Side-chain recognition between a minibinder and a bacterial response regulator

Target sequence: MSNPDRLLIVDDNEDILSTFYEFFNSLGYEVKTAADGFDALKILREKPDYFDCLITDLVMPNISGVGLISIVKNEFHNIKTIAMTGYGGHPGALASEARADIVIFKPVDLFKIERKVAELIGRKEN

Starting binder sequence: SPDFDPQAFAEELVEKYGGEVSEKFRKLLEKFVEKLEELPPGEGEYDLLREAVKAAKKELGQEESIFLTDVMIFVIIKRRQAEQ

Predicted complex (target, then binder):
Amino acid sequence: MSNPDRLLIVDDNEDILSTFYEFFNSLGYEVKTAADGFDALKILREKPDYFDCLITDLVMPNISGVGLISIVKNEFHNIKTIAMTGYGGHPGALASEARADIVIFKPVDLFKIERKVAELIGRKEN
Amino acid sequence: SPDFDPQAFAEELVEKYGGEVSEKFRKLLEKFVEKLEELPPGEGEYDLLREAVKAAKKELGQEESIFLTDVMIFVIIKRRQAEQ
Repeated sequence: MSNPDRLLIVDDNEDILSTFYEFFNSLGYEVKTAADGFDALKILREKPDYFDCLITDLVMPNISGVGLISIVKNEFHNIKTIAMTGYGGHPGALASEARADIVIFKPVDLFKIERKVAELIGRKEN
Repeated sequence: SPDFDPQAFAEELVEKYGGEVSEKFRKLLEKFVEKLEELPPGEGEYDLLREAVKAAKKELGQEESIFLTDVMIFVIIKRRQAEQ
């Protein structure tokens, strides 16, 4: 069976991307990052069956996390979705329609997010 | 299929979620839908979206631009579903 540990992480904050990349990479995940929803979509369309999980911030310029999750749920059915949202952020009026598999409220504990990822994609315990 | 009406669907989303939107918002949405209807479902919609988002960011405030972009994405998705 293929190894279900490939992540796409999308956030327009470079510090967040770097932190998540280092953390998940250190745990053996294969991680790709994108700072923009259009860039994320390009990556997804180039490799439609490659990723196991998308982790995206909801508040982003251009394509929001709401929009991105909606595309993934409709066009990339194998990919599990985790939305990150801040209290008082602008999640978009259509956030309820996106239907992310998990929603996590900031501030986030990286260990907690990893447990949710592992659970969603069926990653075997170490 | 002539059964799916993208403009009507878009207006339903705006009514349900949008509150009051600007006239610029409505004109941009209308233009997007007109161009979308010229495309076969599954071909070129996200290229069209990229151009529409550029226009939205130029003409609208951040909040309206985000909402318009989300509406446009749901219209693309629903249209593709109707083709199936």

The target came from a bacterial response regulator with CheY-like receiver, AAA-type ATPase and DNA-binding domains. Its site had a largely nonpolar center, formed by I63, V66, G67, I71 and L94, with F38 to one side. Polar target residues, including R45, N62, S64, S70, N74, E75 and E97, lay among and around these.

The starting design, an 84-residue minibinder, laid helix 4 across the center, while helix 3 covered target F38 and helix 1 reached target A93, L94 and E97. All structures and binding effects described here were computed, and none was measured. Substitutions always refer to the binder, and each design was compared with the baseline, the best design up to that point.

1. R50W+D70K+V71F+I73H ranked far worse than the starting design. No reliable complex was modelled. In the baseline, binder D70 hydrogen-bonded to target S64, and binder I73 fitted against target I63, G67 and I71. Reversing the charge of the first and placing a polar ring at the second plausibly disturbed the center, although the two other new aromatic side chains may have contributed.

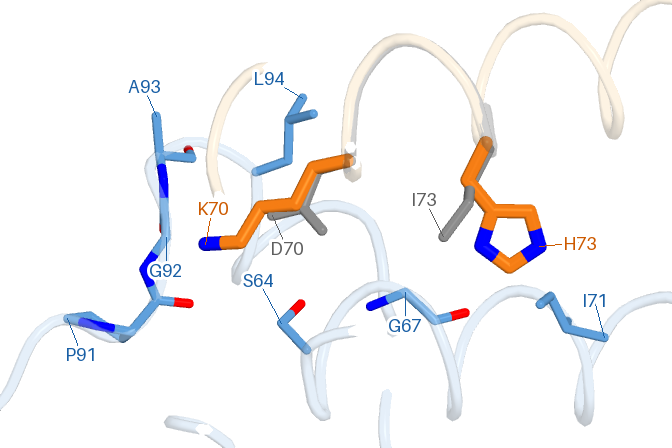
D70K and I73H, laid onto the earlier pose near target S64, G67, I71 and L94, with old side chains gray, new ones orange and target residues blue. Throughout, dashed lines are the polar contacts of just the one model drawn; the text follows the consensus of the predictions, so the two can differ.

2. K16R+Y46N+V53L+F67A was predicted to weaken binding greatly, and its pose was uncertain. Binder Y46 had rested on target L41 and I71 and hydrogen-bonded to target E75, while binder F67 had covered target A93 and L94. Exchanging both rings for short side chains probably removed packing in two separate regions.

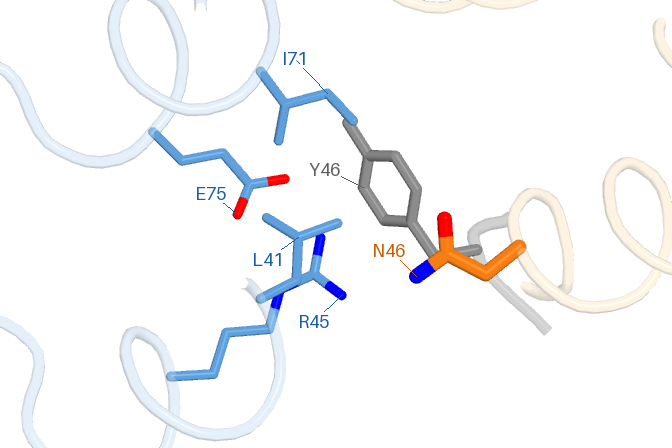
Y46N beside target L41, R45, I71 and E75.

3. For I66H+F67Y+V71Q+I77N, the predicted effect was negative. Binder N77 gained hydrogen bonds to target S70 but lost the isoleucine's packing against target I71. Binder Y67 only grazed target L94, where phenylalanine had packed. The new polar contacts apparently did not repay the lost nonpolar ones.

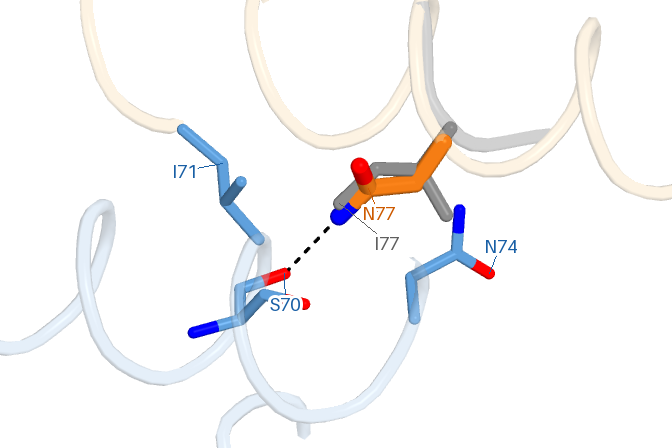
I77N with target S70, I71 and N74.

4. With Y17R+R50E+I73G+F74K, predicted affinity fell sharply. The binder could not be placed with confidence. Its F74 had lain against target V66, S70, L94 and E97, so lysine would bring a charge onto a partly nonpolar surface, while glycine at binder position 73 would leave a gap nearby.

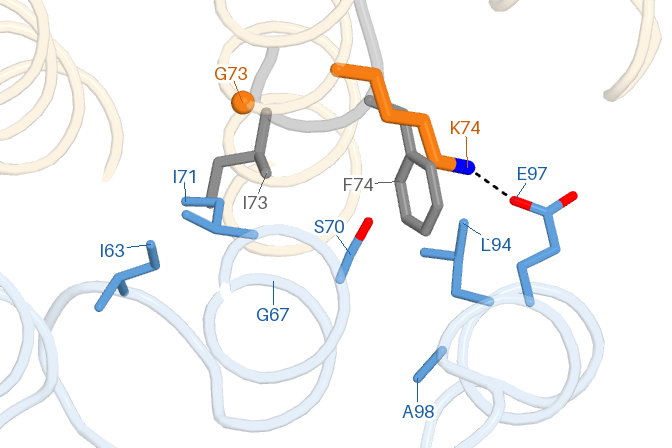
F74K and I73G among target I63, G67, S70, I71, L94 and E97.

5. T69V+I77V ranked better, and both substitutions were carried forward. Binder V77 kept the contacts with target I71 and N74 but gave up S70, and binder V69, like the threonine before it, only brushed target N62. Binder Y46 also lost its packing against target L41. The contacts did not explain the gain.

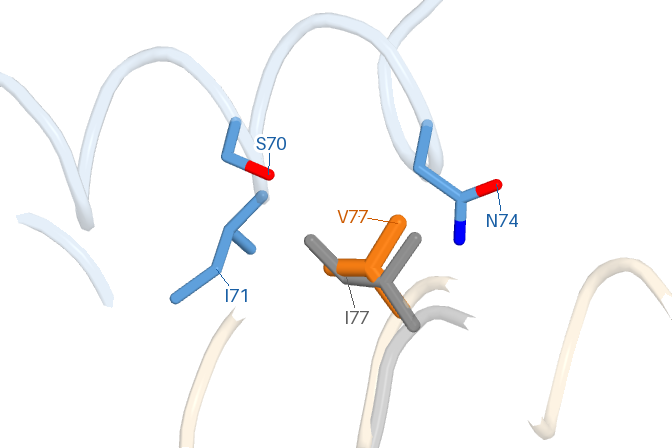
I77V beside target S70, I71 and N74.

6. A52G+S65T+V69T+V77I had a strongly negative predicted effect. It reversed both preceding substitutions, and binder I77 regained its contact with target S70. Binder positions 52 and 65 made no lasting contact with the target, but glycine is a poor helix former and may have added to the loss by loosening helix 3.

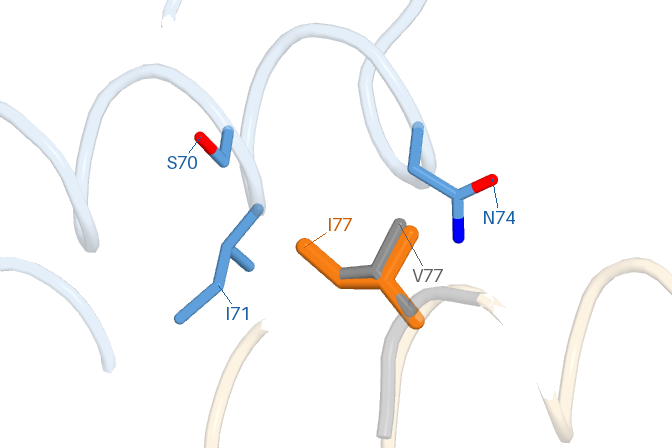
V77I beside target S70, I71 and N74.

7. G42N+I73T+V77I+R80Y ranked far worse. No dependable pose emerged. Threonine at binder position 73 offered less nonpolar surface to target I63 and I71, and tyrosine could not reproduce the salt bridge from binder R80 to target E75. Either could have mattered, but neither was tested alone.

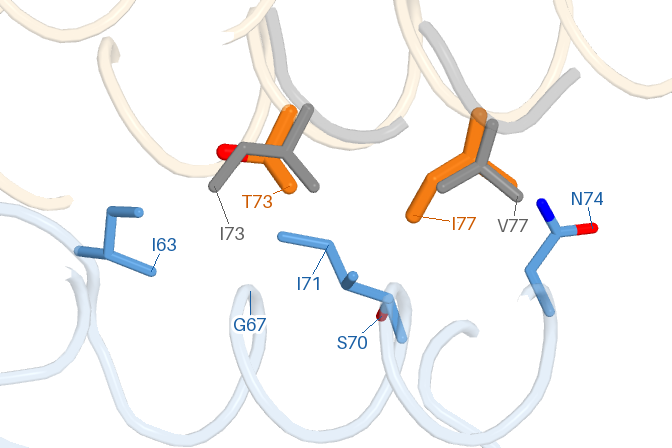
I73T and V77I with target I63, G67, S70, I71 and N74.

8. A52L+R80Q left predicted affinity about the same, and the baseline was retained. Binder position 80 traded its salt bridge with target E75 for a hydrogen bond to target N74, while binder L52 made no steady contact. A neutral amide thus seemed an adequate replacement for the charge at this polar edge.

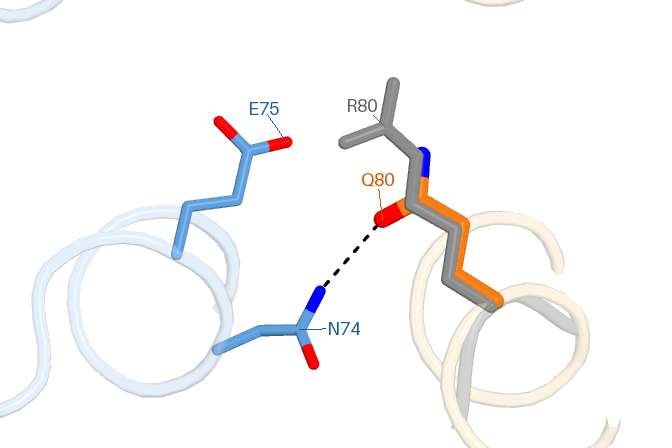
R80Q near target N74 and E75.

9. Y46M+R80Y was predicted to weaken binding. Binder Y46 had packed against target R45, I71 and E75, whereas M46 made only glancing contacts, and binder Y80 scarcely reached target N74. Both the hydrogen bond and the salt bridge to target E75 disappeared with little in their place, which may account for the decline.

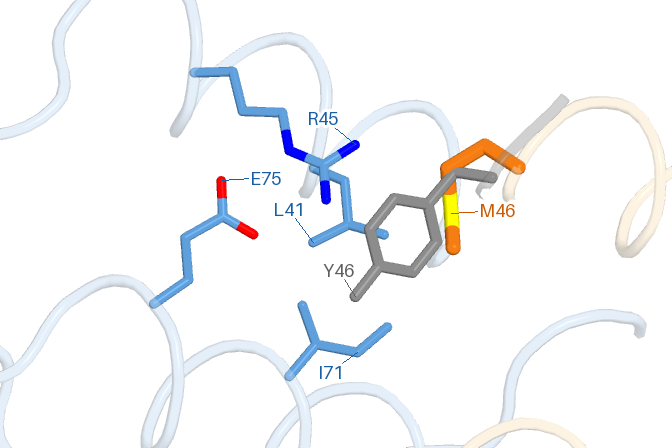
Y46M among target L41, R45, I71 and E75.

10. With Y17F+Y46M+A52L+G61S, predicted affinity rose, and this design became the baseline. Binder F17 preserved the ring's packing against target A93, L94 and E97 without the hydrogen bond to E97. Binder M46 this time settled against target L41 and R45, while binder L52 and S61 formed no stable contacts. The hydroxyl at position 17 appeared dispensable, perhaps because its bond barely offset the cost of shedding water, but the gain belonged to the set.

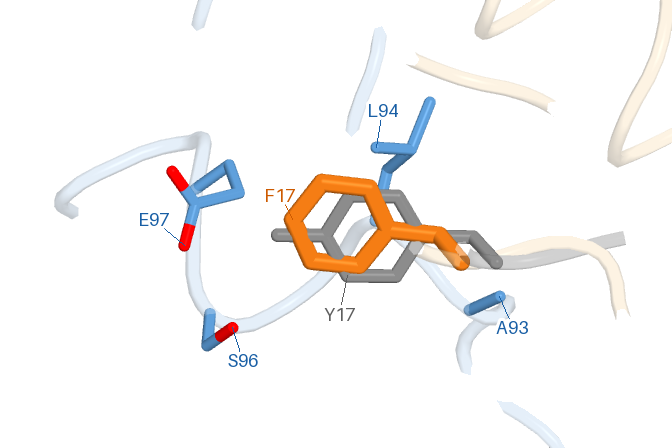
Y17F with target A93, L94, S96 and E97.

11. The predicted effect of L13F+R50E+I66V+I73Q was strongly negative. The binding mode was left unresolved. Binder L13 and I66 had been marginal to the interface, so likelier causes were the polar glutamine facing target I63, G67 and I71 and the charge reversal beside target F38.

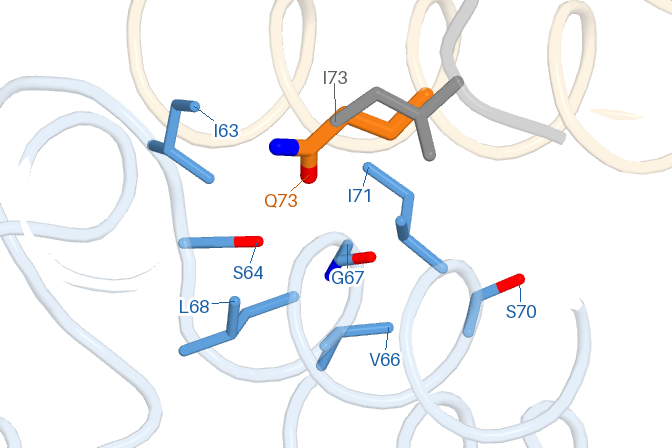
I73Q among target I63, V66, G67 and I71.

12. R50M+V69R+I73E+F74E ranked far worse and yielded no credible pose. Binder I73 and F74 had together covered the nonpolar center. Two adjacent carboxylates would be costly to bury there, and the one at position 74 might also be repelled by target E97.

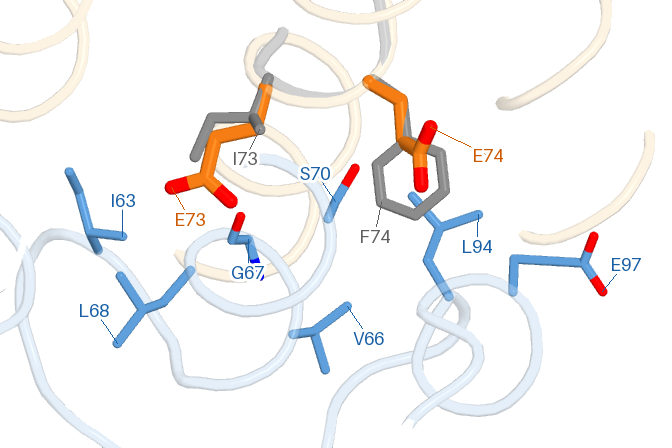
F74E and I73E, laid onto the earlier pose near target I63, V66, G67, L94 and E97.

13. V33L+R50E+Q62K+F74E lowered predicted affinity steeply. Binder E74 hydrogen-bonded to target S70 but lost the ring's packing, including that against target V66, L94 and E97. Binder E50 still lay against target F38, and binder I66 and D70 gained contacts with target P91 and L94, respectively. The missing ring was the most evident explanation, though it was not isolated.

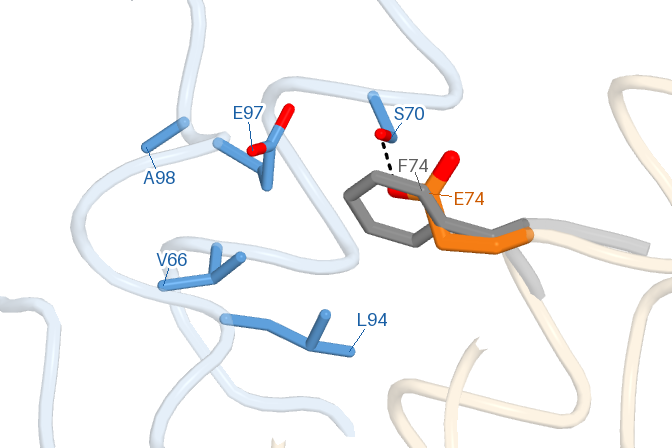
F74E with target V66, S70, L94, E97 and A98.

14. F17I+R50I+K57D+V69G was predicted to weaken binding severely. No trustworthy complex was obtained. The substitutions removed the binder's ring over target A93 and L94 and the lysine that had hydrogen-bonded to target N62. Glycine may also have destabilized the binder's helix 4.

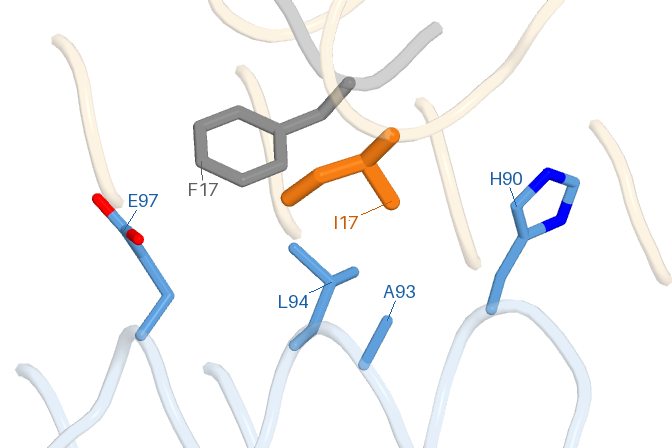
F17I near target H90, A93, L94 and E97.

15. F17Y+V33I+V69T+R80Q ranked far worse. Binder Y17 recovered its hydrogen bond to target E97, binder Q80 formed one to target N74, and binder L49 and D70 gained packing against target I63 and L94, respectively. These added contacts did not explain the loss, although two previously adopted substitutions, at positions 17 and 69, had been undone.

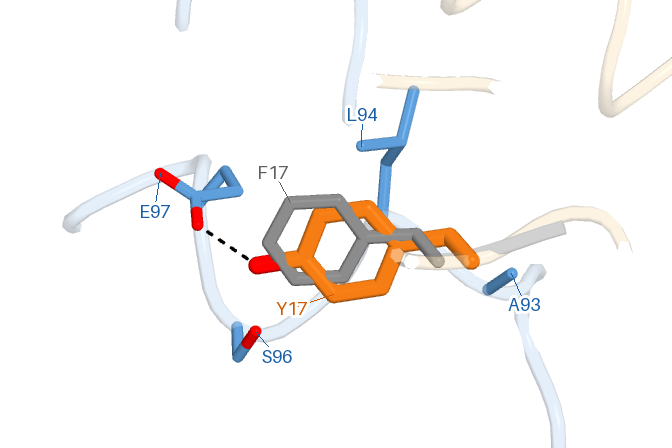
F17Y with target A93, L94, S96 and E97.

16. For F17L+R50E, predicted affinity fell greatly, and the pose was indeterminate. Leucine may have matched target A93, L94 and E97 less well than a flat ring, or glutamate may have been a poorer partner than arginine for the aromatic target F38. The two effects could not be separated.

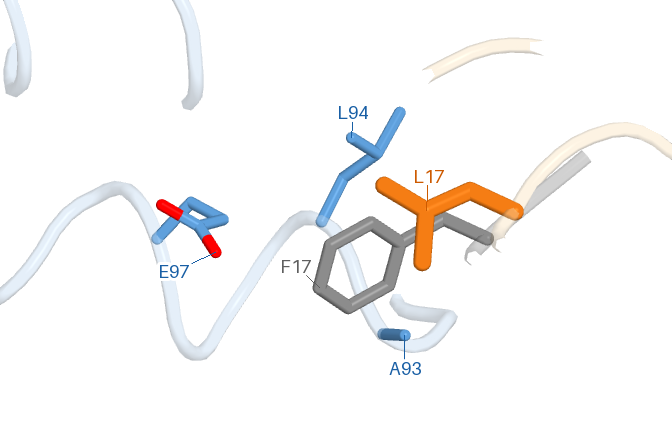
F17L beside target A93, L94 and E97.

17. F17R+I73G had a large negative predicted effect. The binder found no well-defined position. Arginine could in principle pair with target E97, but any such benefit was apparently outweighed by losing the ring and the side chain that had covered target I63, G67 and I71.

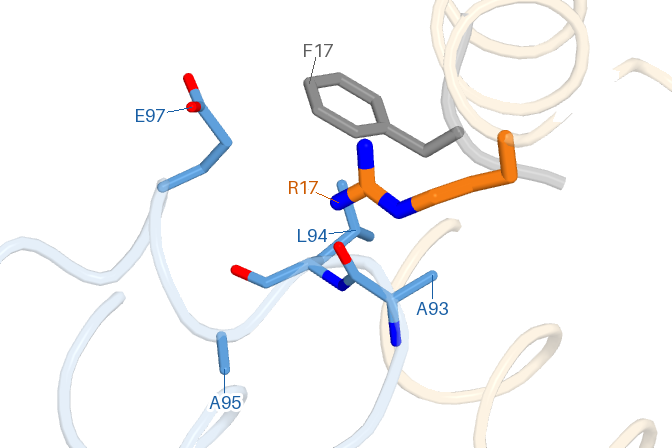
F17R, laid onto the earlier pose near target A93, L94, A95 and E97.

18. V33I+S65A+M72V+R80Q was predicted to strengthen binding and became the baseline. Binder R80 had by then lost its salt bridge and sat near the like charge of target R45, whereas Q80 hydrogen-bonded to target N74. The other three positions made no persistent target contact and may have acted through the binder's fold. Relief of repulsion was plausible, but R80Q had also appeared in designs 8 and 15 without a gain, so it could not take the credit alone.

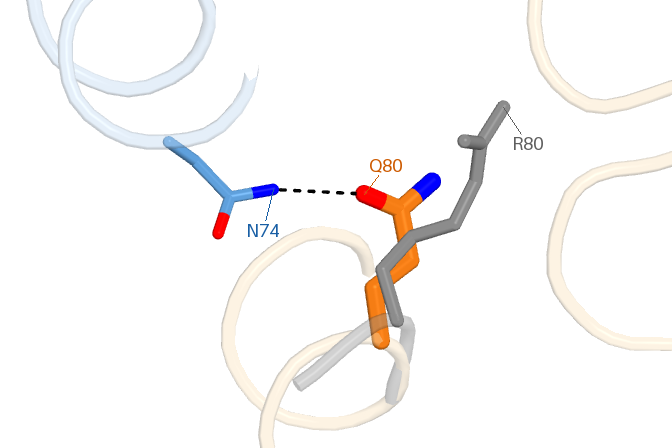
R80Q beside target N74.

19. V14I+R50E+I73G+V77I ranked far worse, with no reliable pose. Glycine again removed the binder's cover over target I63, G67 and I71, and the charge beside target F38 was again reversed. Every design that altered binder position 50 or 73 fared similarly, though always with other substitutions present.

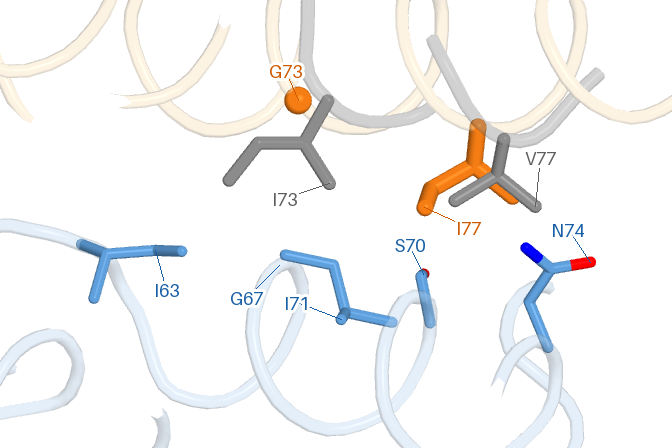
V77I and I73G with target I63, G67, S70, I71 and N74.

Design 18 was the best overall and ranked far better than the start, with a confidently modelled interface. It carried Y17F+V33I+Y46M+A52L+G61S+S65A+T69V+M72V+I77V+R80Q.

Final binder sequence: SPDFDPQAFAEELVEKFGGEVSEKFRKLLEKFIEKLEELPPGEGEMDLLRELVKAAKKELSQEEAIFLVDVVIFVIVKRQQAEQ

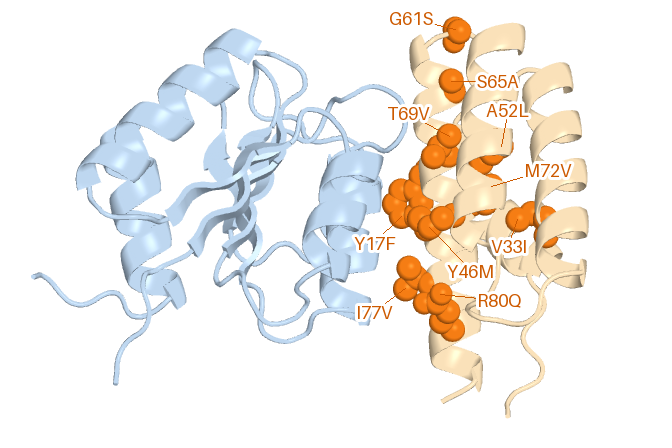
The final complex, with the target pale blue, the binder pale orange and side chains that differ from the start as orange spheres.

The predictions favored a binder with a nonpolar center: I73 against target I63, G67 and I71, and F74 against target V66, L94 and their neighbors. Binder F17 and F67 added aromatic cover around target L94, and the small V77 met target I71 and N74. On helix 3, binder L49, R50 and V53 surrounded target F38. Polar side chains suited the margins, where binder K57 bonded to target N62, binder D70 to target S64, and binder Q80 and Q81 to target N74. Valine at binder position 69 accompanied every improvement despite making little contact.

The predictions disfavored charged or polar residues at binder positions 73 and 74, new glycines within helices, nonaromatic residues at position 17, and replacement of R50. Because substitutions came in groups, these preferences remained inferences. Taken together, they favored preserving nonpolar packing over adding hydrogen bonds at its expense.